The starting design was a 113-residue nanobody for which no reliable position could be predicted on its target, a DUF4873 domain-containing protein from Mycobacteriaceae. All structures and mutation outcomes here were computed, not measured.

Target sequence: MSDLYDGPATVSVRGVERTVRVQLCGRLDPIDGRYHWQGTVYDALPEGTKLPQPATLSVGGSSADARITERPPQGGYSVTGVGSPPFPLPEFALT

Starting nanobody: QVQLQESGGGLVQAGGSLRLSCAASGNSRLLQILGWYRQAPGKEREFVAAISLGGNTYYADSVKGRFTISRDNAKNTVYLQMNSLKPEDTAVYYCASTLSDYWGQGTQVTVSS

Folding the sequences together gives this model.
Amino acid sequence: MSDLYDGPATVSVRGVERTVRVQLCGRLDPIDGRYHWQGTVYDALPEGTKLPQPATLSVGGSSADARITERPPQGGYSVTGVGSPPFPLPEFALT
Amino acid sequence: QVQLQESGGGLVQAGGSLRLSCAASGNSRLLQILGWYRQAPGKEREFVAAISLGGNTYYADSVKGRFTISRDNAKNTVYLQMNSLKPEDTAVYYCASTLSDYWGQGTQVTVSS
């Protein structure tokens, strides 16, 4: 696992925001050359949310487009995104 | 916002070499992974290579062993060394921020048989 974030985030679904706990990771995929990230949102989404669901996920001052895809049996919600992730990329923090 | 300026394209014979450069500026977060894509006439853009600020490199299978990507972090400049060029490498080469949708104007590489 190249990059990992475990902590608070804001999820926005159809303009409704919730503070949630997330665990996210990502890597560059050499097939398409894009950074792909995924993980789990552990708290409830706004009522009436249907899956799959476009969303915005924010950590600190950074936001990213996301897709909430499924509810795994162990709980939470699976989430994916492509492009700049909402979390800091730790391998680049020391320059 | 990111600005990307490619240079170094041209005409070269098969088996030859060419070195592309890309000067990058702008939002430092979006410059953390820089790379190259190419697009030949009538084809979809394809990934060629990328390099992270930390020096990790990524290559498409079609160019492994022939192309080498490098970067000068002090200048935010990325280089693509293209060796053993084939006519199939003929394309417009675009420098890109892989964390974003920012692309350069492109530089033409033509490999004659």

Residues are numbered sequentially along each chain, not by an antibody scheme. Each candidate was made by mutating the template, meaning the best nanobody so far, and was compared with it.

The first candidate carried S52D+Y58L in CDR2, where neither old residue had contacts that could be trusted. The predicted effect on affinity was highly beneficial, and this became the template. D52 lay against target F92 and L94 and hydrogen-bonded to the backbone of A93 and L94, while L58 rested on target L28 and P30. A carboxylate plausibly suited exposed backbone amides, and leucine a nonpolar patch, though their contributions were not separated.

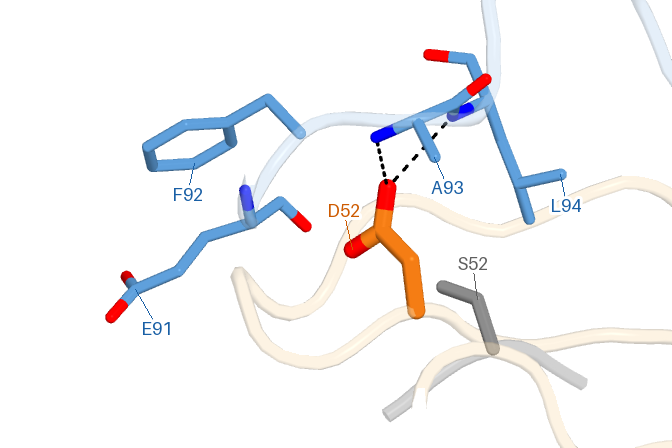
S52D beside target E91, F92, A93 and L94, with the old side chain gray, the new one orange and target residues blue. The close-ups each come from a single predicted structure, whose polar contacts are dashed; the text goes by what most predictions agree on, which may be fewer bonds.

G54P replaced a CDR2 glycine whose backbone hydrogen-bonded to that of target E91. The mutation weakened predicted affinity and was dropped. Proline touched target E91 and F92, but the bond disappeared, as did the contacts of nanobody L53 with E91. Proline has no amide hydrogen and restricts the backbone, which may have outweighed new contacts with target S84 and T95.

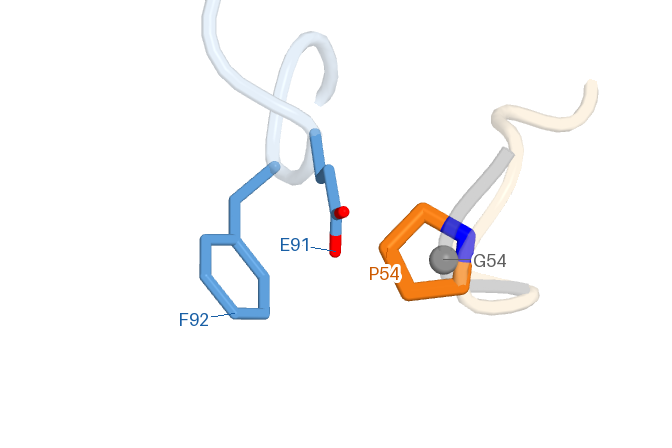
G54P with target E91 and F92.

T57S changed a CDR2 residue that only grazed target L94. Relative to the template, it left the modelled association about the same and was not kept. Serine grazed L94 too, suggesting that the threonine methyl group contributed little.

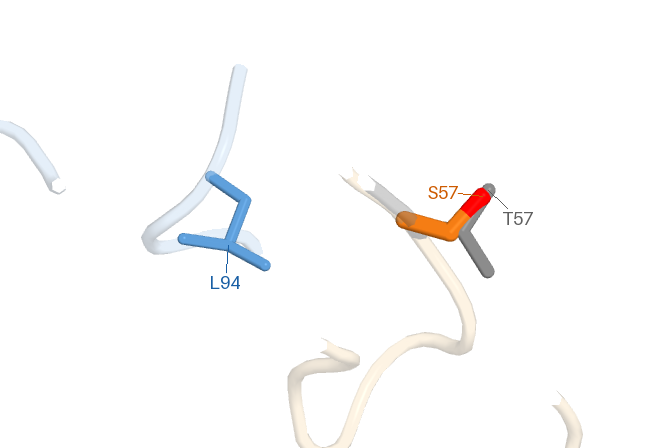
T57S with target L94.

L53H altered a CDR2 leucine that leaned on target E91 and shared a backbone hydrogen bond with it. Its predicted effect on binding was roughly neutral, so the template stood. Histidine hardly reached E91, while nanobody Q32 traded its bond to the backbone of target L89 for bonds to P90 and E91, perhaps compensating.

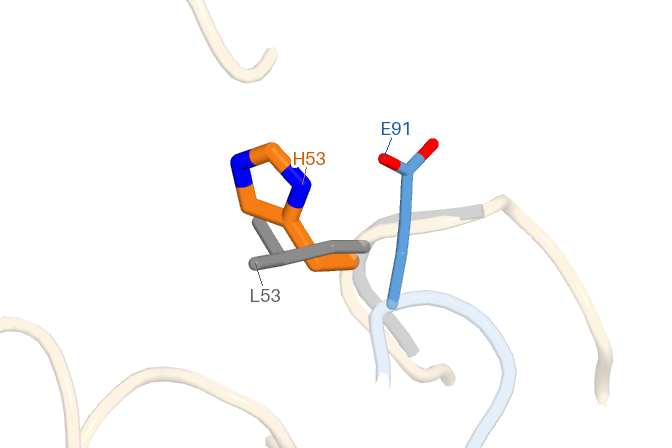
L53H with target E91.

N56S+T98V changed a CDR2 asparagine resting on target L94 and a CDR3 threonine resting on target L28. Here predicted binding improved, and both mutations entered the template. S56 only brushed target F92, L94 and T95, and V98 kept the L28 contact. Valine may have suited that leucine better than a hydroxyl did, or the smaller serine may have eased the fit, but neither was tested alone.

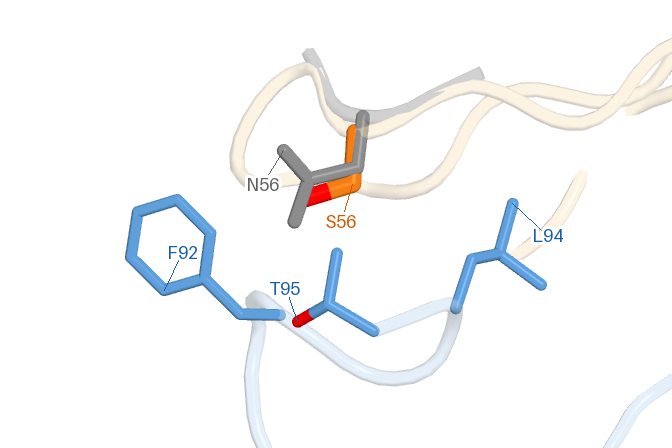
N56S with target F92, L94 and T95.

A50L+S56D involved two lightly engaged CDR2 residues: A50 skimmed target L28 and L94, and S56 skimmed target F92, L94 and T95. Per the model, the pair probably lowered affinity sharply, and it was discarded. The nanobody could no longer be placed reliably. Crowding by leucine or a poorly accommodated charge could have been responsible.

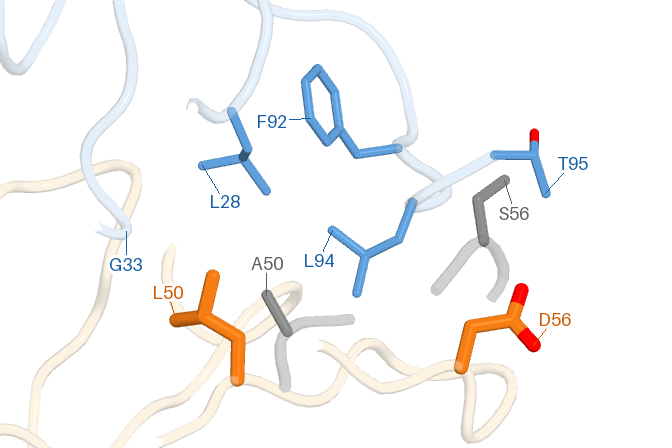
A50L+S56D with target L28, G33, F92, L94 and T95.

D52E+G54A changed the aspartate that held target F92, A93 and L94, along with the glycine bonded to target E91. The expected effect on affinity was strongly detrimental, and neither was kept. Glutamate retained the bonds to the A93 and L94 backbone, whereas alanine touched E91 without bonding to it. Either the longer acid or the loss of glycine's flexibility may have strained the loop.

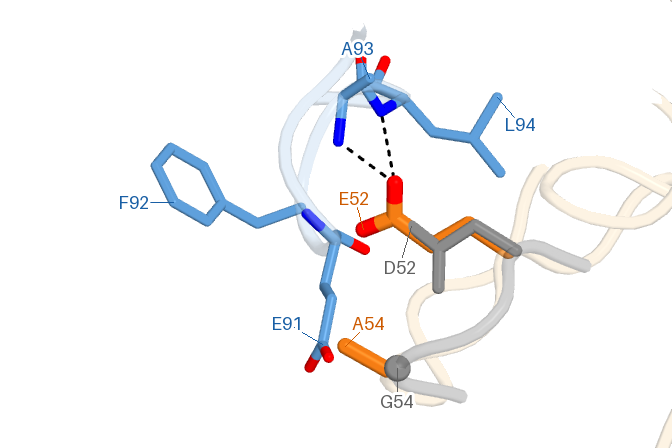
D52E+G54A with target E91, F92, A93 and L94.

S56Y+L99H replaced the serine near target F92, L94 and T95 and a CDR3 leucine nestled against target Y35, S84 and L89. The pair greatly weakened predicted affinity and was dropped. No dependable arrangement of the complex remained. Polar histidine may have been a poor substitute in a largely hydrophobic site, although tyrosine's bulk could also have been to blame.

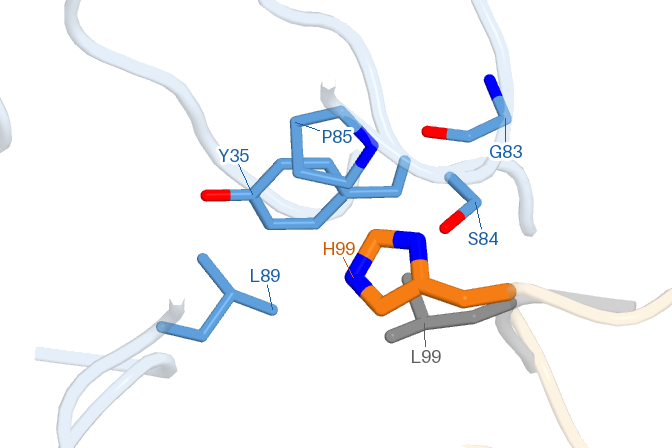
L99H, laid onto the template's pose, with target Y35, G83, S84, P85 and L89.

D52S+L58P removed the aspartate bonded to target A93 and L94 and the leucine covering target L28 and P30. Relative to the template, the modelled association was much weaker, and the candidate was set aside. Serine made no consistent contact, proline reached only L28, and nanobody G54 lost its bond to target E91. Both CDR2 footholds appeared to have loosened together.

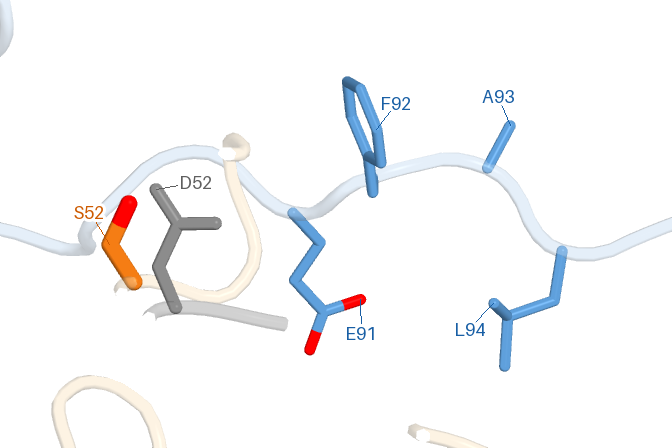
D52S with target E91, F92, A93 and L94.

G54W+L58I changed the glycine bonded to target E91 and the leucine on target L28 and P30. The computed effect on binding was a reduction, so the template stayed. Isoleucine preserved both of leucine's contacts, while tryptophan lay on target E91 and F92 without the backbone bond. Proline and alanine had also lacked that bond, making position 54 the likelier cause.

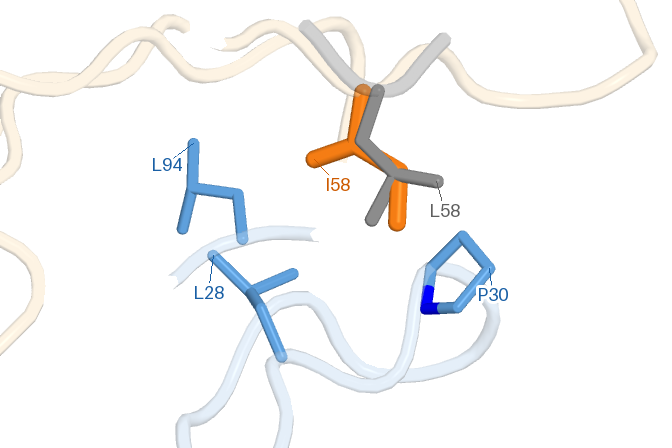
L58I with target L28, P30 and L94.

I51P altered a CDR2 residue in only marginal contact with target L94. Predicted binding suffered badly, and the mutation was rejected. Proline pressed against target F92 and L94, but the nanobody shifted, and its D52 lost the F92 contact and the bonds to target A93 and L94. Proline probably distorted the backbone that positioned the aspartate.

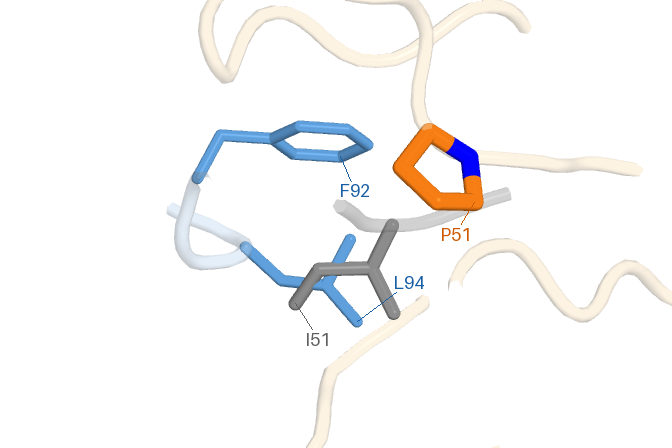
I51P with target F92 and L94.

R29I+A50V replaced a CDR1 arginine that hydrogen-bonded to the backbone of target P85 and F87, and the alanine close to target L28 and L94. According to the model, affinity probably fell steeply, and the pair was not kept. The complex had no trustworthy geometry. An isoleucine side chain cannot make arginine's bonds, but both candidates that enlarged A50 had lost their placement, so either mutation could have mattered.

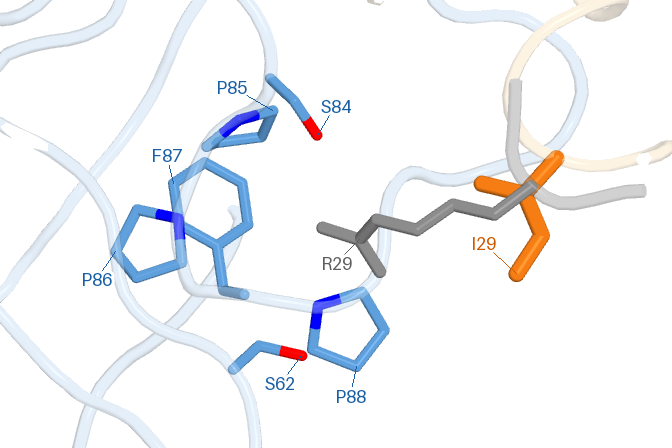
R29I with target S62, S84, P85, P86, F87 and P88.

D52E+S56G changed the aspartate bonded to target A93 and L94 and the serine that brushed target F92, L94 and T95. The predicted effect on affinity was very detrimental, leaving the template in place. Glutamate kept the bonds and touched target E91 through L94, while glycine just reached L94. These contacts did not explain the drop. Glutamate's presence in two poor candidates cast suspicion on its extra length, though it was never tested alone.

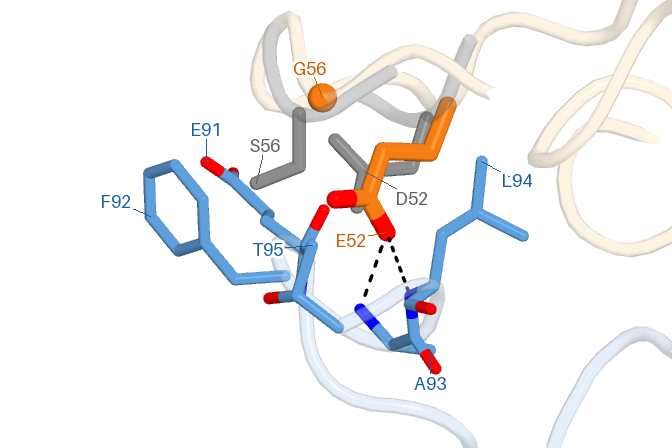
D52E+S56G with target E91, F92, A93, L94 and T95.

L53Y+L58I exchanged the leucine on target E91 and the leucine on target L28 and P30. The pair left expected affinity about as it was and was not adopted. Tyrosine touched E91 without the backbone bond, and isoleucine met target P30 and L94. Position 58 seemed to tolerate a similar aliphatic side chain.

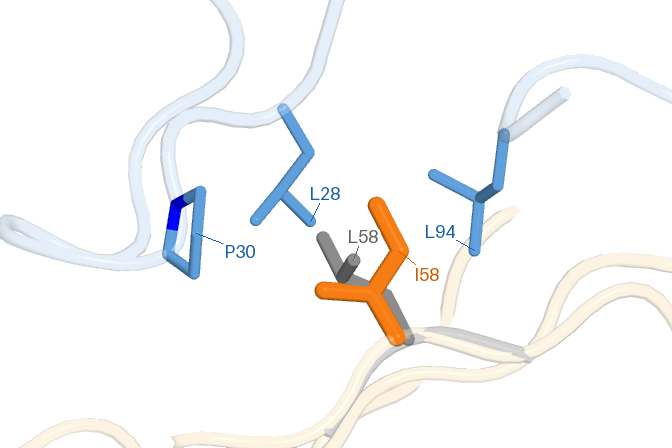
L58I among target L28, P30 and L94.

L53V shortened the leucine that touched target E91 and bonded to its backbone. Compared with the template, it made little difference to the modelled association, and leucine stayed. Valine kept the contact but not the bond. Together with histidine and tyrosine, it suggested that position 53 was permissive.

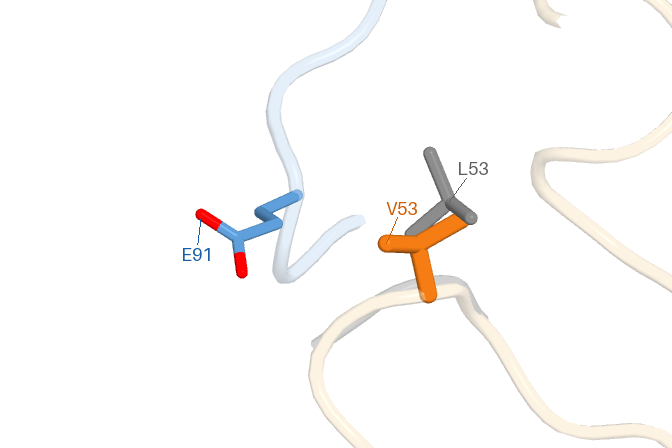
L53V with target E91.

D52I put a hydrocarbon side chain in place of the aspartate engaged with target F92, A93 and L94. Its predicted effect on binding was a large reduction, and it was dropped. Isoleucine touched target M1 and F92, but the bonds to A93 and L94 vanished, as did that between nanobody G54 and target E91. This single mutation implied that nonpolar contact could not replace aspartate's hydrogen bonds.

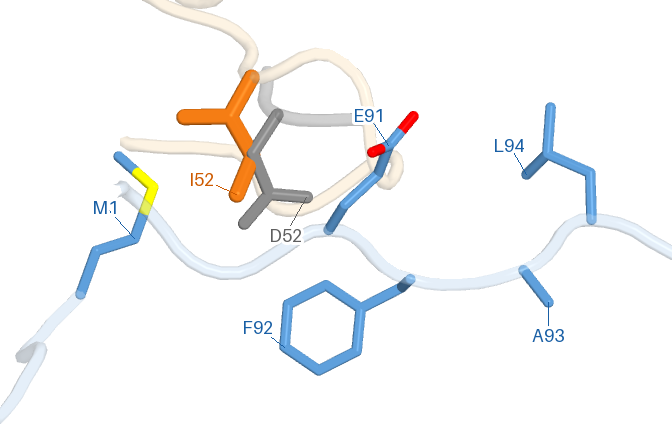
D52I with target M1, E91, F92, A93 and L94.

L30S changed a CDR1 leucine that had no consistent contact with the target. Predicted binding improved, and the candidate became the template. Serine made no consistent contact either, and nanobody V98 no longer rested on target L28, so the contacts did not account for the gain.

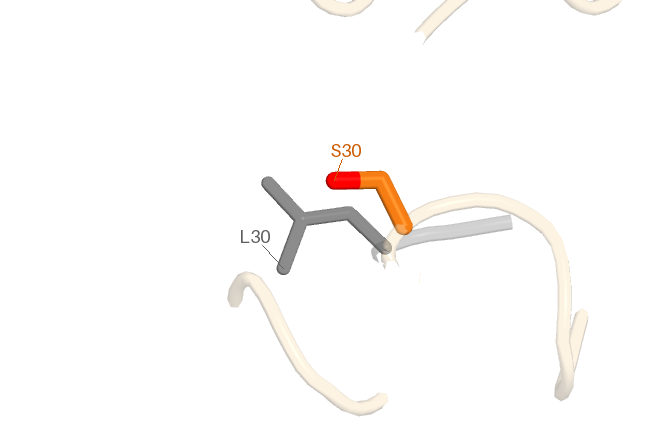
L30S, with no target residue near enough to be drawn.

The best design overall carried L30S+S52D+N56S+Y58L+T98V. It was predicted to bind far better than the start, with a confidently modelled interface.

Final nanobody: QVQLQESGGGLVQAGGSLRLSCAASGNSRSLQILGWYRQAPGKEREFVAAIDLGGSTLYADSVKGRFTISRDNAKNTVYLQMNSLKPEDTAVYYCASVLSDYWGQGTQVTVSS

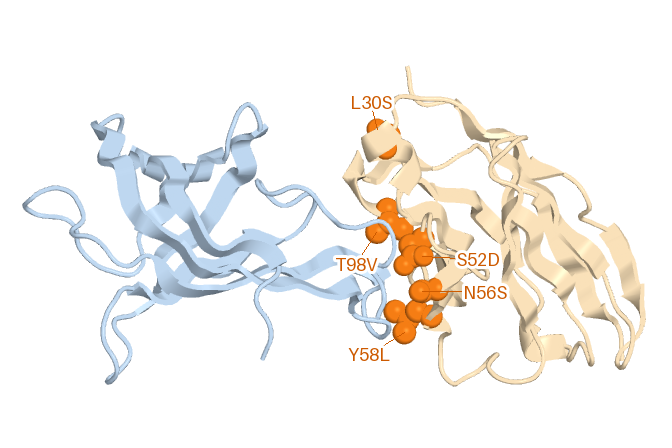
The whole final complex, with the target pale blue, the nanobody pale orange and side chains that differ from the start as orange spheres.

The predictions favored a binder that hydrogen-bonded to the backbone of the target's C-terminal loop and covered the nonpolar residues nearby. Aspartate at nanobody position 52 was central, bonding to target A93 and L94, and glycine at 54 bonded to target E91. Nanobody R29 and Q32 supplied further polar contacts along target S84, P85, F87 and L89. The favored packing used an aliphatic residue at 58 on target L28 and P30, and leucine at 99 against target Y35, S84 and L89. Nanobody I33 and the framework aromatics Y37 and F47 also made contact but were never varied.

The predictions also favored serine at 30, for unclear reasons, and serine at 56 together with valine at 98, while positions 53 and 57 tolerated the mutations tried. They argued most directly against proline at 51 or 54 and isoleucine at 52. On the weaker evidence of paired mutations, they also discouraged other replacements of D52 or G54, larger residues at 50, bulk or negative charge at 56, proline at 58, and the loss of R29 or L99.